Tuning a nanobody against a bacterial four-helix bundle protein

The target is a four-helix bundle protein from bacteria: MEIVRIVYHLTKNWPREEMYGLTAQIRRAAVSIPANLAEGVGRGGPGEIGRFAQIALGSLYELDTLLYLGVELKYVPQTEVMPVRDRLTTLAKRISSFIRYQEDRK

The starting nanobody, numbered sequentially along its chain: QVQLVESGGGLVQAGDSLRLSCAASGLTSGIILMGWFRQAPGREREFVASISWRKGRTYGTDSVKGRFAISRDNAKNTMYLQMNSLKPEDTAVYYCAAWVVEGFKLAQKYWGQGTQVTVSS

The predicted pose of the binder on its target:
Amino acid sequence: MEIVRIVYHLTKNWPREEMYGLTAQIRRAAVSIPANLAEGVGRGGPGEIGRFAQIALGSLYELDTLLYLGVELKYVPQTEVMPVRDRLTTLAKRISSFIRYQEDRK
Amino acid sequence: QVQLVESGGGLVQAGDSLRLSCAASGLTSGIILMGWFRQAPGREREFVASISWRKGRTYGTDSVKGRFAISRDNAKNTMYLQMNSLKPEDTAVYYCAAWVVEGFKLAQKYWGQGTQVTVSS
């Protein structure tokens, strides 16, 4: 949840023409991470948990990539993105370990 | 080693079309996003268009909206930029960029060598 709030804050002053473009894509990717983790848990079983965790990981990589694009477009300085990327790296490791744990239980 | 190779640039007249290609090779993991950037002499590099690899969602800057179309062929790891109704202000070196995942590391950005597009009036 904290990642979503941070991403909304980082993007709130981006150009208005991005409202339905890049800003929307970044915010959607950020929301998809916790939503897919919760969906997997709600469906139950290691197979479903693992599958939705993989979807969440894909959204995490998309978010990271779109943040890079925001830096390239000069919408946000790299110094403001780096703490978010540190959090994303940690989260990616946790999700990947969780996926392996679920595969081992199948 | 990931390598991106652009092709399809050249010298054309205003109103003409060109199709750029960018082939990715040396992948050990998957592509998340690919995009085109351009840099005209004396100007900063600017974003042109991008495509998300799995879902195929596209985004393009307003200056090329309606004239350029980005697409990809997942099987060939190749991205395309169809450039129609070219104008002299589209003259630039066009660069391919790709964001590629390796393991659980965050995506790494790779650039191609660039291909020159020149549009004369």
């Amino acid at each position: 949840m904290e990642i979503v709030r941070i991403v909304y804050h980082l993007t709130k002053n981006w150009p208005r023409e991005e409202m339905y473009g890049l800003t929307a894509q970044i915010r959607r990717a950020a929301v998809s991470i916790p939503a897919n983790l919760a969906e997997g848990v709600g469906r139950g079983g290691p197979g479903e948990i693992g599958r939705f965790a993989q979807i969440a990981l894909g959204s995490l990589y998309e978010l990271d990539t779109l943040l890079y694009l925001g830096v390239e477009l000069k919408y946000v300085p790299q110094t403001e993105v780096m703490p978010v990327r540190d959090r994303l790296t940690t989260l990616a490791k946790r999700i990947s370990s969780f996926i392996r744990y679920q595969e081992d239980r199948k | 080693q990931v390598q991106l190779v652009e092709s399809g640039g050249g010298l054309v007249q205003a109103g003409d079309s060109l199709r750029l290609s960018c082939a990715a090779s040396g992948l050990t993991s998957g592509i998340i996003l690919m995009g085109w950037f351009r840099q005209a002499p004396g100007r900063e590099r600017e974003f042109v268009a991008s495509i998300s690899w799995r879902k195929g969602r596209t985004y393009g800057t307003d200056s090329v909206k309606g004239r350029f179309a980005i697409s990809r062929d997942n099987a060939k790891n190749t991205m395309y930029l169809q450039m129609n109704s070219l104008k002299p202000e589209d003259t630039a070196v066009y660069y391919c960029a790709a964001w590629v995942v390796e393991g659980f590391k965050l995506a790494q950005k790779y650039w191609g060598q660039g291909t020159q597009v020149t549009v004369s009036s």

All the structures and binding effects here, however plausible, are computed rather than measured.

What happens if the starting nanobody takes S50W and R57W in CDR2, plus L106T and K109Y in CDR3? Result: the mutant ranks lower. Neither it nor the starting design settles into a reliable pose, so contacts cannot explain the difference. The starting design remains the parent, the best design so far and the base for the next mutant.

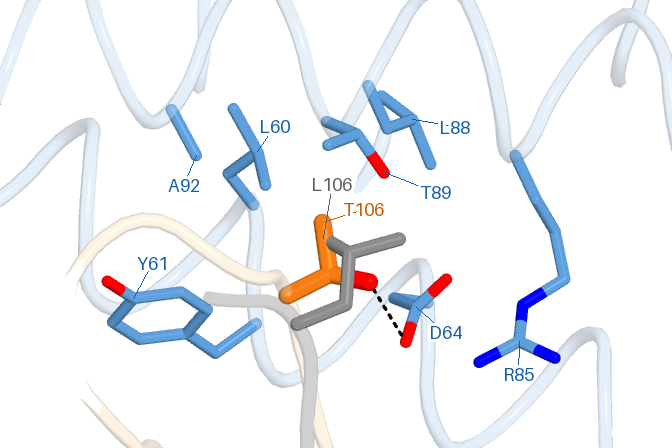
L106T near target Y61, D64, R85, L88 and T89, with the old side chain in gray, the new one in orange and target residues in blue. These views use one predicted model apiece and draw its polar contacts as dashes; the discussion ignores those that don't recur across predictions.

What does L33R in CDR1 do on its own? Result: it is predicted to boost binding, and the mutant becomes the parent. The model now places the nanobody with confidence. R33 forms a salt bridge with target E62, hydrogen bonds to T65 and rests against T65 and L66. Arginine probably suits this partly polar patch because it offers both a long stem for packing and a charged tip, which leucine lacks.

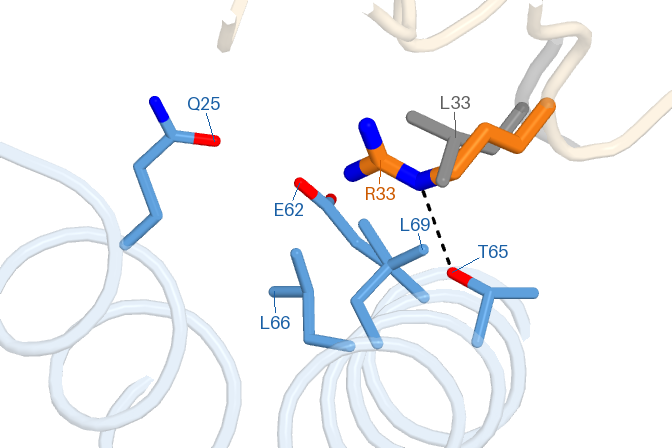
L33R with target Q25, E62, T65, L66 and L69.

How does R57K in CDR2 fare alongside K105E and A107P in CDR3? Result: predicted affinity is much higher, and all three carry forward. A107 only grazed target D64 and R85, whereas P107 sits against Y61, D64 and T65. Binder R57 lay near the target's like-charged R28, and K57, though still positive, packs against Q25. Position 105 just brushes Y61 either way. Proline's compact ring may fill space and steady the loop, but no single mutation can take the credit.

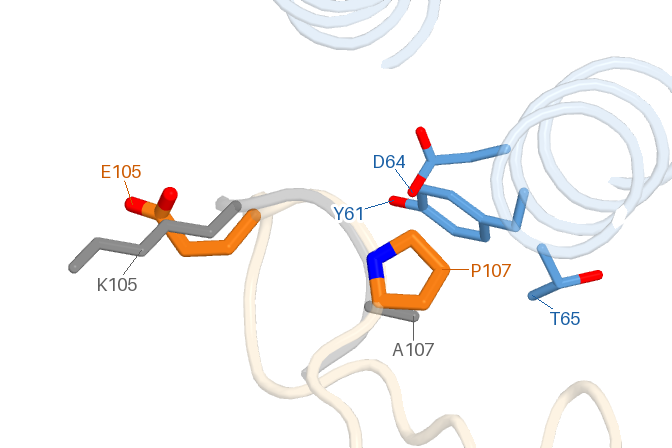
A107P and K105E beside target Y61, D64 and T65.

What about I32A in CDR1 with V101L, G103I and F104M in CDR3? Result: this mutant is far less likely to bind, by the model, and the parent stays. I32 leaned on target Y61 and T65, which the short alanine hardly reaches. L101 keeps its contact with Y61, I103 finds no lasting partner, and position 104 moves from S96 to K93. Elsewhere, binder K57 leaves Q25 and P107 leaves D64, although K109 gains a salt bridge with E72. Thinner packing is a plausible cause.

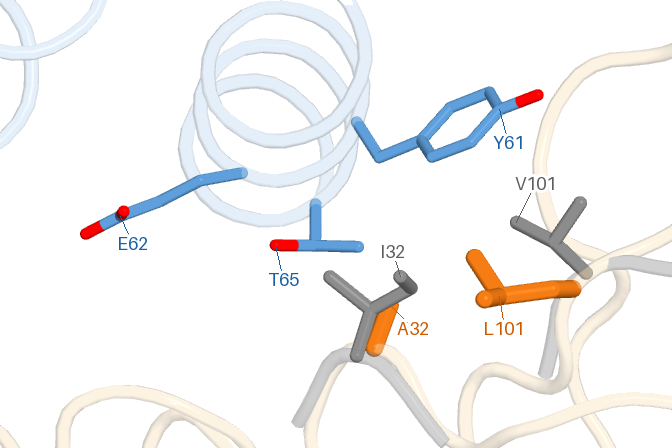
I32A and V101L beside target Y61, E62 and T65.

Does I32V in CDR1 make a difference? Result: predicted affinity is about the same, so the parent keeps I32. Valine meets target Y61 and T65 just as isoleucine does, suggesting that the extra carbon adds little.

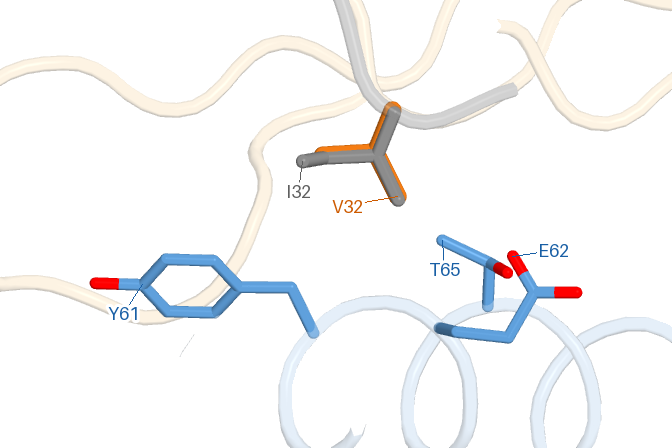
I32V with target Y61, E62 and T65.

What comes of S52L in CDR2 together with W99F, F104G and Q108D in CDR3? Result: the mutant ranks higher and becomes the parent. L52 lies against target E62, which serine only skimmed. F99 keeps tryptophan's contacts with T65 and Y68 but not L69. G104 gives up S96, and position 108 stays clear of the target. Meanwhile, binder E105 settles against T89 and K93, perhaps because glycine lets the loop rearrange. The group comes out ahead even though R33 loses its salt bridge with E62 and K109 its hydrogen bond to Y68.

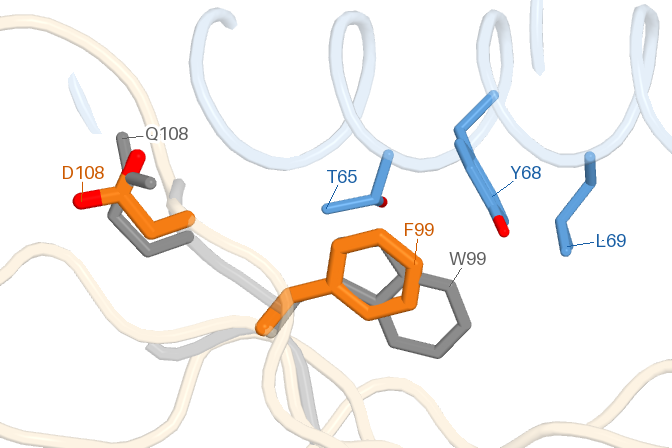
W99F and Q108D, with target T65, Y68 and L69.

How do I32R and R33S in CDR1 combine with S50M and Y59V in CDR2? Result: predicted affinity is lower, and the parent stands. Binder Y59 hydrogen bonded to target E18 and packed against E18, G21, L22 and L73, while valine makes only glancing contacts. S33 loses arginine's hydrogen bond to T65 and most of its packing. R32 still meets Y61 and M50 reaches T65, but binder F37 slips off Y68 and P107 off T65. Shortening two well-connected side chains probably outweighs what methionine adds.

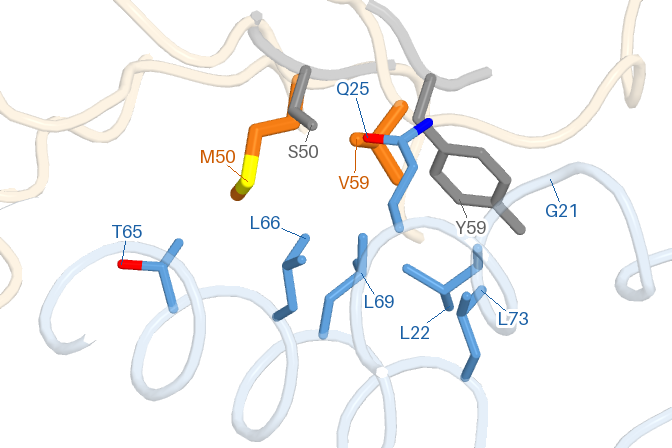
Y59V and S50M among target G21, L22, Q25, T65, L66, L69 and L73.

What if T58H in CDR2 joins V101M and P107W in CDR3? Result: the combination is predicted to diminish binding sharply and is dropped. In the parent, T58 makes a backbone hydrogen bond to target Q25, V101 touches Y61, and P107 fits against Y61, D64 and T65. The mutant has no dependable pose. All three replacements are larger, so crowding is possible, but there are no contacts to confirm it.

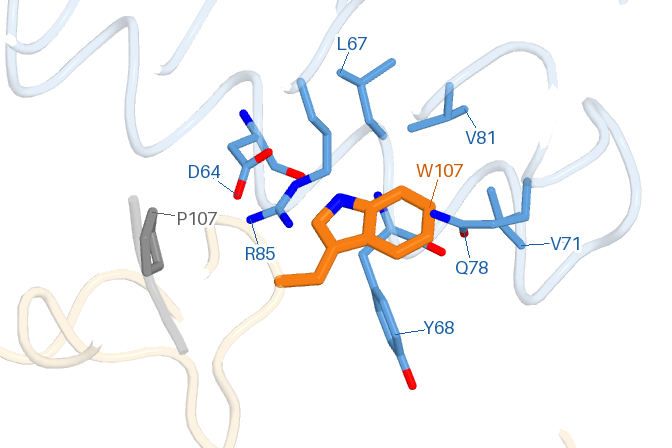
P107W, overlaid on the parent's pose, with target D64, L67, Y68, V71 and R85.

What happens when R33L, K57R and F99W restore starting residues in the three CDRs, with E105R added in CDR3? Result: the mutant ranks far lower and is set aside. L33 still touches target T65 but loses the hydrogen bond and L66. R105 leaves T89 and K93, possibly repelled by that lysine. R57 and W99 keep their predecessors' contacts, including position 57's closeness to the positive R28. Binder K55 and K109 gain salt bridges with E62 and E72, but F37 loses Y68 and T58 loses its bond to Q25. The drop fits the earlier gain from R33, though the other mutations may contribute.

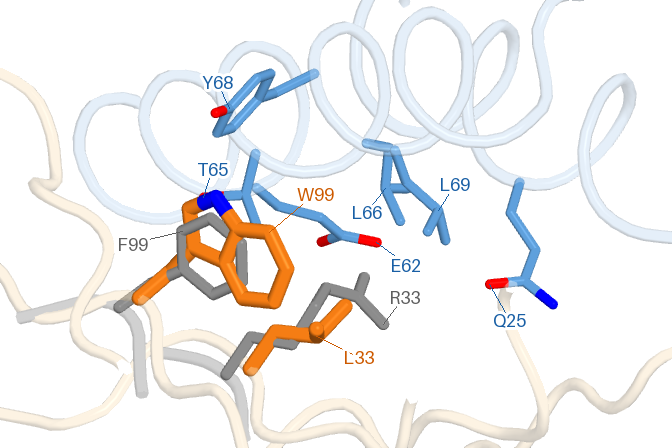
R33L and F99W with target Q25, E62, T65, L66, Y68 and L69.

What does a single added hydroxyl, F99Y in CDR3, do? Result: binding is less likely, by the model, so F99 stays. Both rings pack against target T65 and Y68, but the surroundings shift. Binder F37 and K109 stop packing against Y68, and Y59 trades G21 for L69. The K55 and K109 salt bridges appear again without rescuing the mutant. The hydroxyl gains no hydrogen bond to the target and may disturb the fit around Y68.

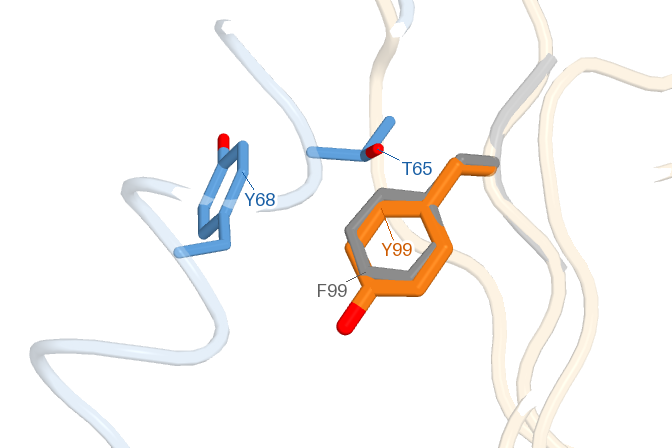
F99Y beside target T65 and Y68.

How does the parent respond to R33Y in CDR1 with K57I and Y59W in CDR2? Result: predicted affinity is much lower, and none is kept. Y33 lies against target T65 and L69 without arginine's hydrogen bond. W59 contacts L22, Q25 and L66 but gives up the hydrogen bond to E18. I57 removes the charge near R28, yet scarcely reaches Q25, and binder T58 loses its backbone bond there. These larger or greasier residues seem to be poor substitutes for well-placed polar groups.

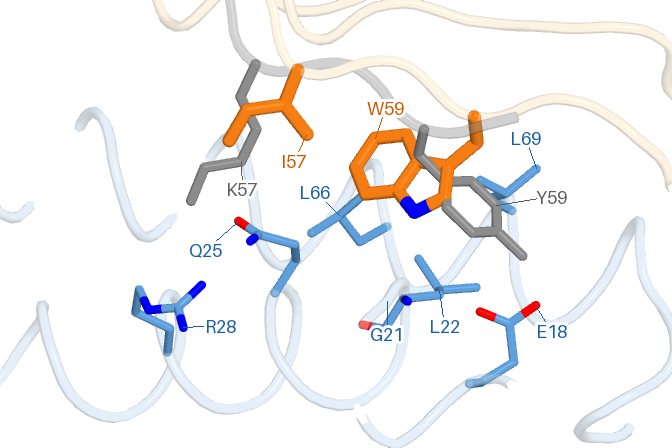
Y59W and K57I with target E18, G21, L22, Q25, R28, L66 and L69.

What about T58I in CDR2 with L106Q and P107W in CDR3? Result: the mutant ranks well below the parent, which stays. I58 keeps the bond to target Q25, as a backbone interaction can. L106 nestled among D64, R85, L88 and T89, but glutamine retains only T89. W107 hydrogen bonds to D64 and packs against D64, T65 and Y68, leaving Y61. Binder F37 also loses Y68, and E105 loses T89. A polar residue at 106 and a bulky one at 107 plausibly unseat this stretch of the loop.

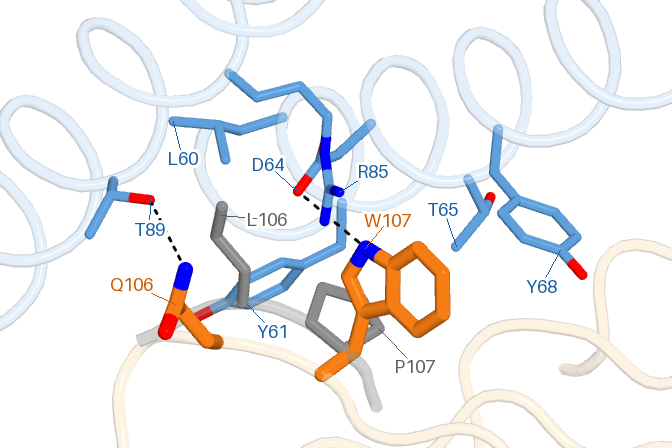
P107W and L106Q with target Y61, D64, T65, Y68, R85 and T89.

What is the effect of I32Y alone in CDR1? Result: it is predicted to diminish binding greatly, so I32 remains. Tyrosine keeps target Y61 and adds G58, but binder R33 stops packing against T65 and T58 loses its bond to Q25. Since valine was tolerated here in an earlier parent, the likely problem is a ring large enough to push neighboring contacts out of place.

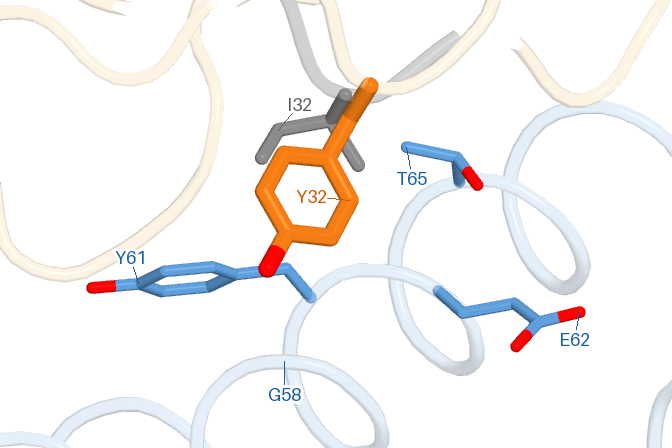
I32Y with target G58, Y61, E62 and T65.

Does K109R in CDR3 change anything? Result: the ranking is essentially unchanged, and the parent keeps K109. Both long, positive side chains lie against target Y68, and they appear interchangeable.

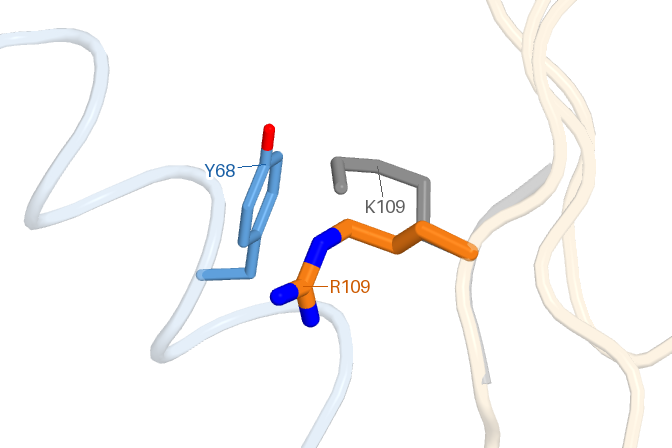
K109R beside target Y68.

How does T58I in CDR2 fare with F99S, E105N and L106K in CDR3? Result: this mutant is much less likely to bind, by the model, and is discarded. No reliable pose emerges, so any explanation rests on the parent. Serine removes the ring that met target T65 and Y68, asparagine replaces the acid beside K93, and lysine puts a positive charge where leucine touched L88 and R85. Any of these could matter.

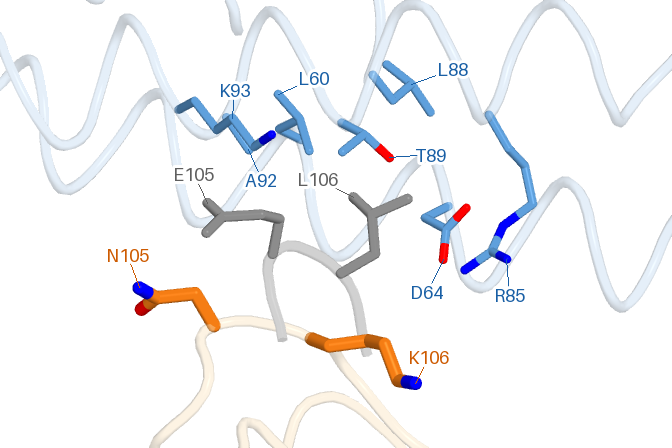
L106K and E105N, overlaid on the parent's pose, with target D64, R85, L88, T89 and K93.

What follows from I32L in CDR1, L52R in CDR2, and V101W and P107K in CDR3? Result: predicted affinity is far lower, and the parent holds. Again the model cannot place the mutant with confidence. Binder I32, V101 and P107 all touched target Y61, and L52 touched E62. Reshaping three neighbors of one tyrosine at once may spoil the fit, though the cause cannot be traced.

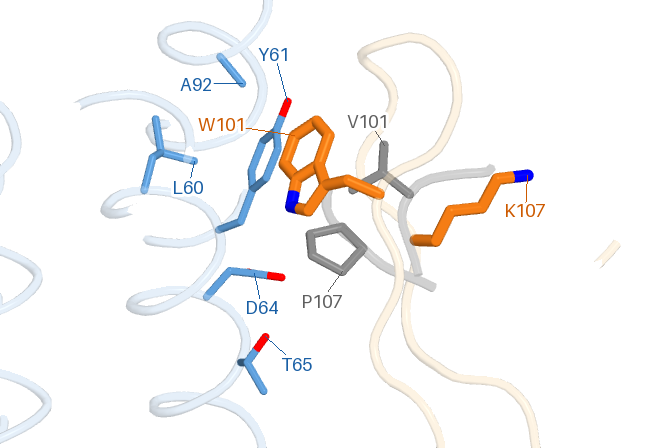
P107K and V101W with target L60, Y61, D64, T65 and A92.

What if R33L in CDR1 comes with F99W, V100I and E102R in CDR3? Result: the set is predicted to diminish binding substantially and is not kept. Positions 100 and 102 make no lasting target contact before or after. L33 again loses the hydrogen bond to target T65 and the contact with L66, while W99 retains T65 and Y68. Binder F37 leaves Y68 and K57 leaves Q25, despite the return of the K55 and K109 salt bridges. Both mutants pairing R33L with F99W fare poorly, which casts suspicion on that pair without separating its members.

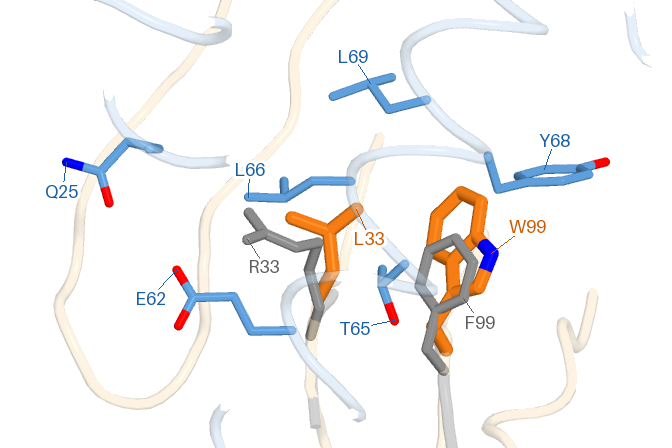
R33L and F99W among target Q25, E62, T65, L66, Y68 and L69.

The best design overall carries L33R, S52L, R57K, W99F, F104G, K105E, A107P and Q108D. It ranks far above the start and has a confidently predicted interface. Its sequence is: QVQLVESGGGLVQAGDSLRLSCAASGLTSGIIRMGWFRQAPGREREFVASILWRKGKTYGTDSVKGRFAISRDNAKNTMYLQMNSLKPEDTAVYYCAAFVVEGGELPDKYWGQGTQVTVSS

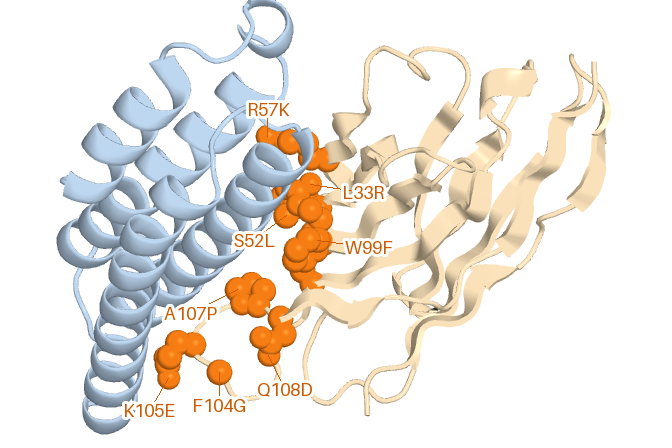
The final complex, with the target in pale blue, the binder in pale orange and side chains that differ from the start as orange spheres.

So what does this target want? The predictions favor close packing along its helical face from Y61 to L73. On the binder, that means a modest branched residue at 32, arginine at 33 to hydrogen bond with T65, and phenylalanine rather than tyrosine at 99 against T65 and Y68. Either lysine or arginine serves at 109. These preferences have the firmest support, since each was tested by a single mutation.

With less certainty, the predictions favor binder V101 and P107 against target Y61, L106 against L88 and its neighbors, E105 beside K93, and L52 against E62. At the other edge, Y59 supplies a ring for target L22 and L73 and a hydrogen bond to E18, while K57 and the backbone of T58 meet Q25. The framework contributes too, though it was never varied: binder F37 and F47 cover target Y68, L69 and L73, and E44 and R45 form salt bridges with K74 and E72.

The predictions argue against bulky rings at binder positions 32 and 107, polar residues at 106, and giving up the hydrogen bonds at 33 and 59. They also caution against chasing salt bridges, since several mutants gain them while losing existing packing, often against target Y68, and still rank lower.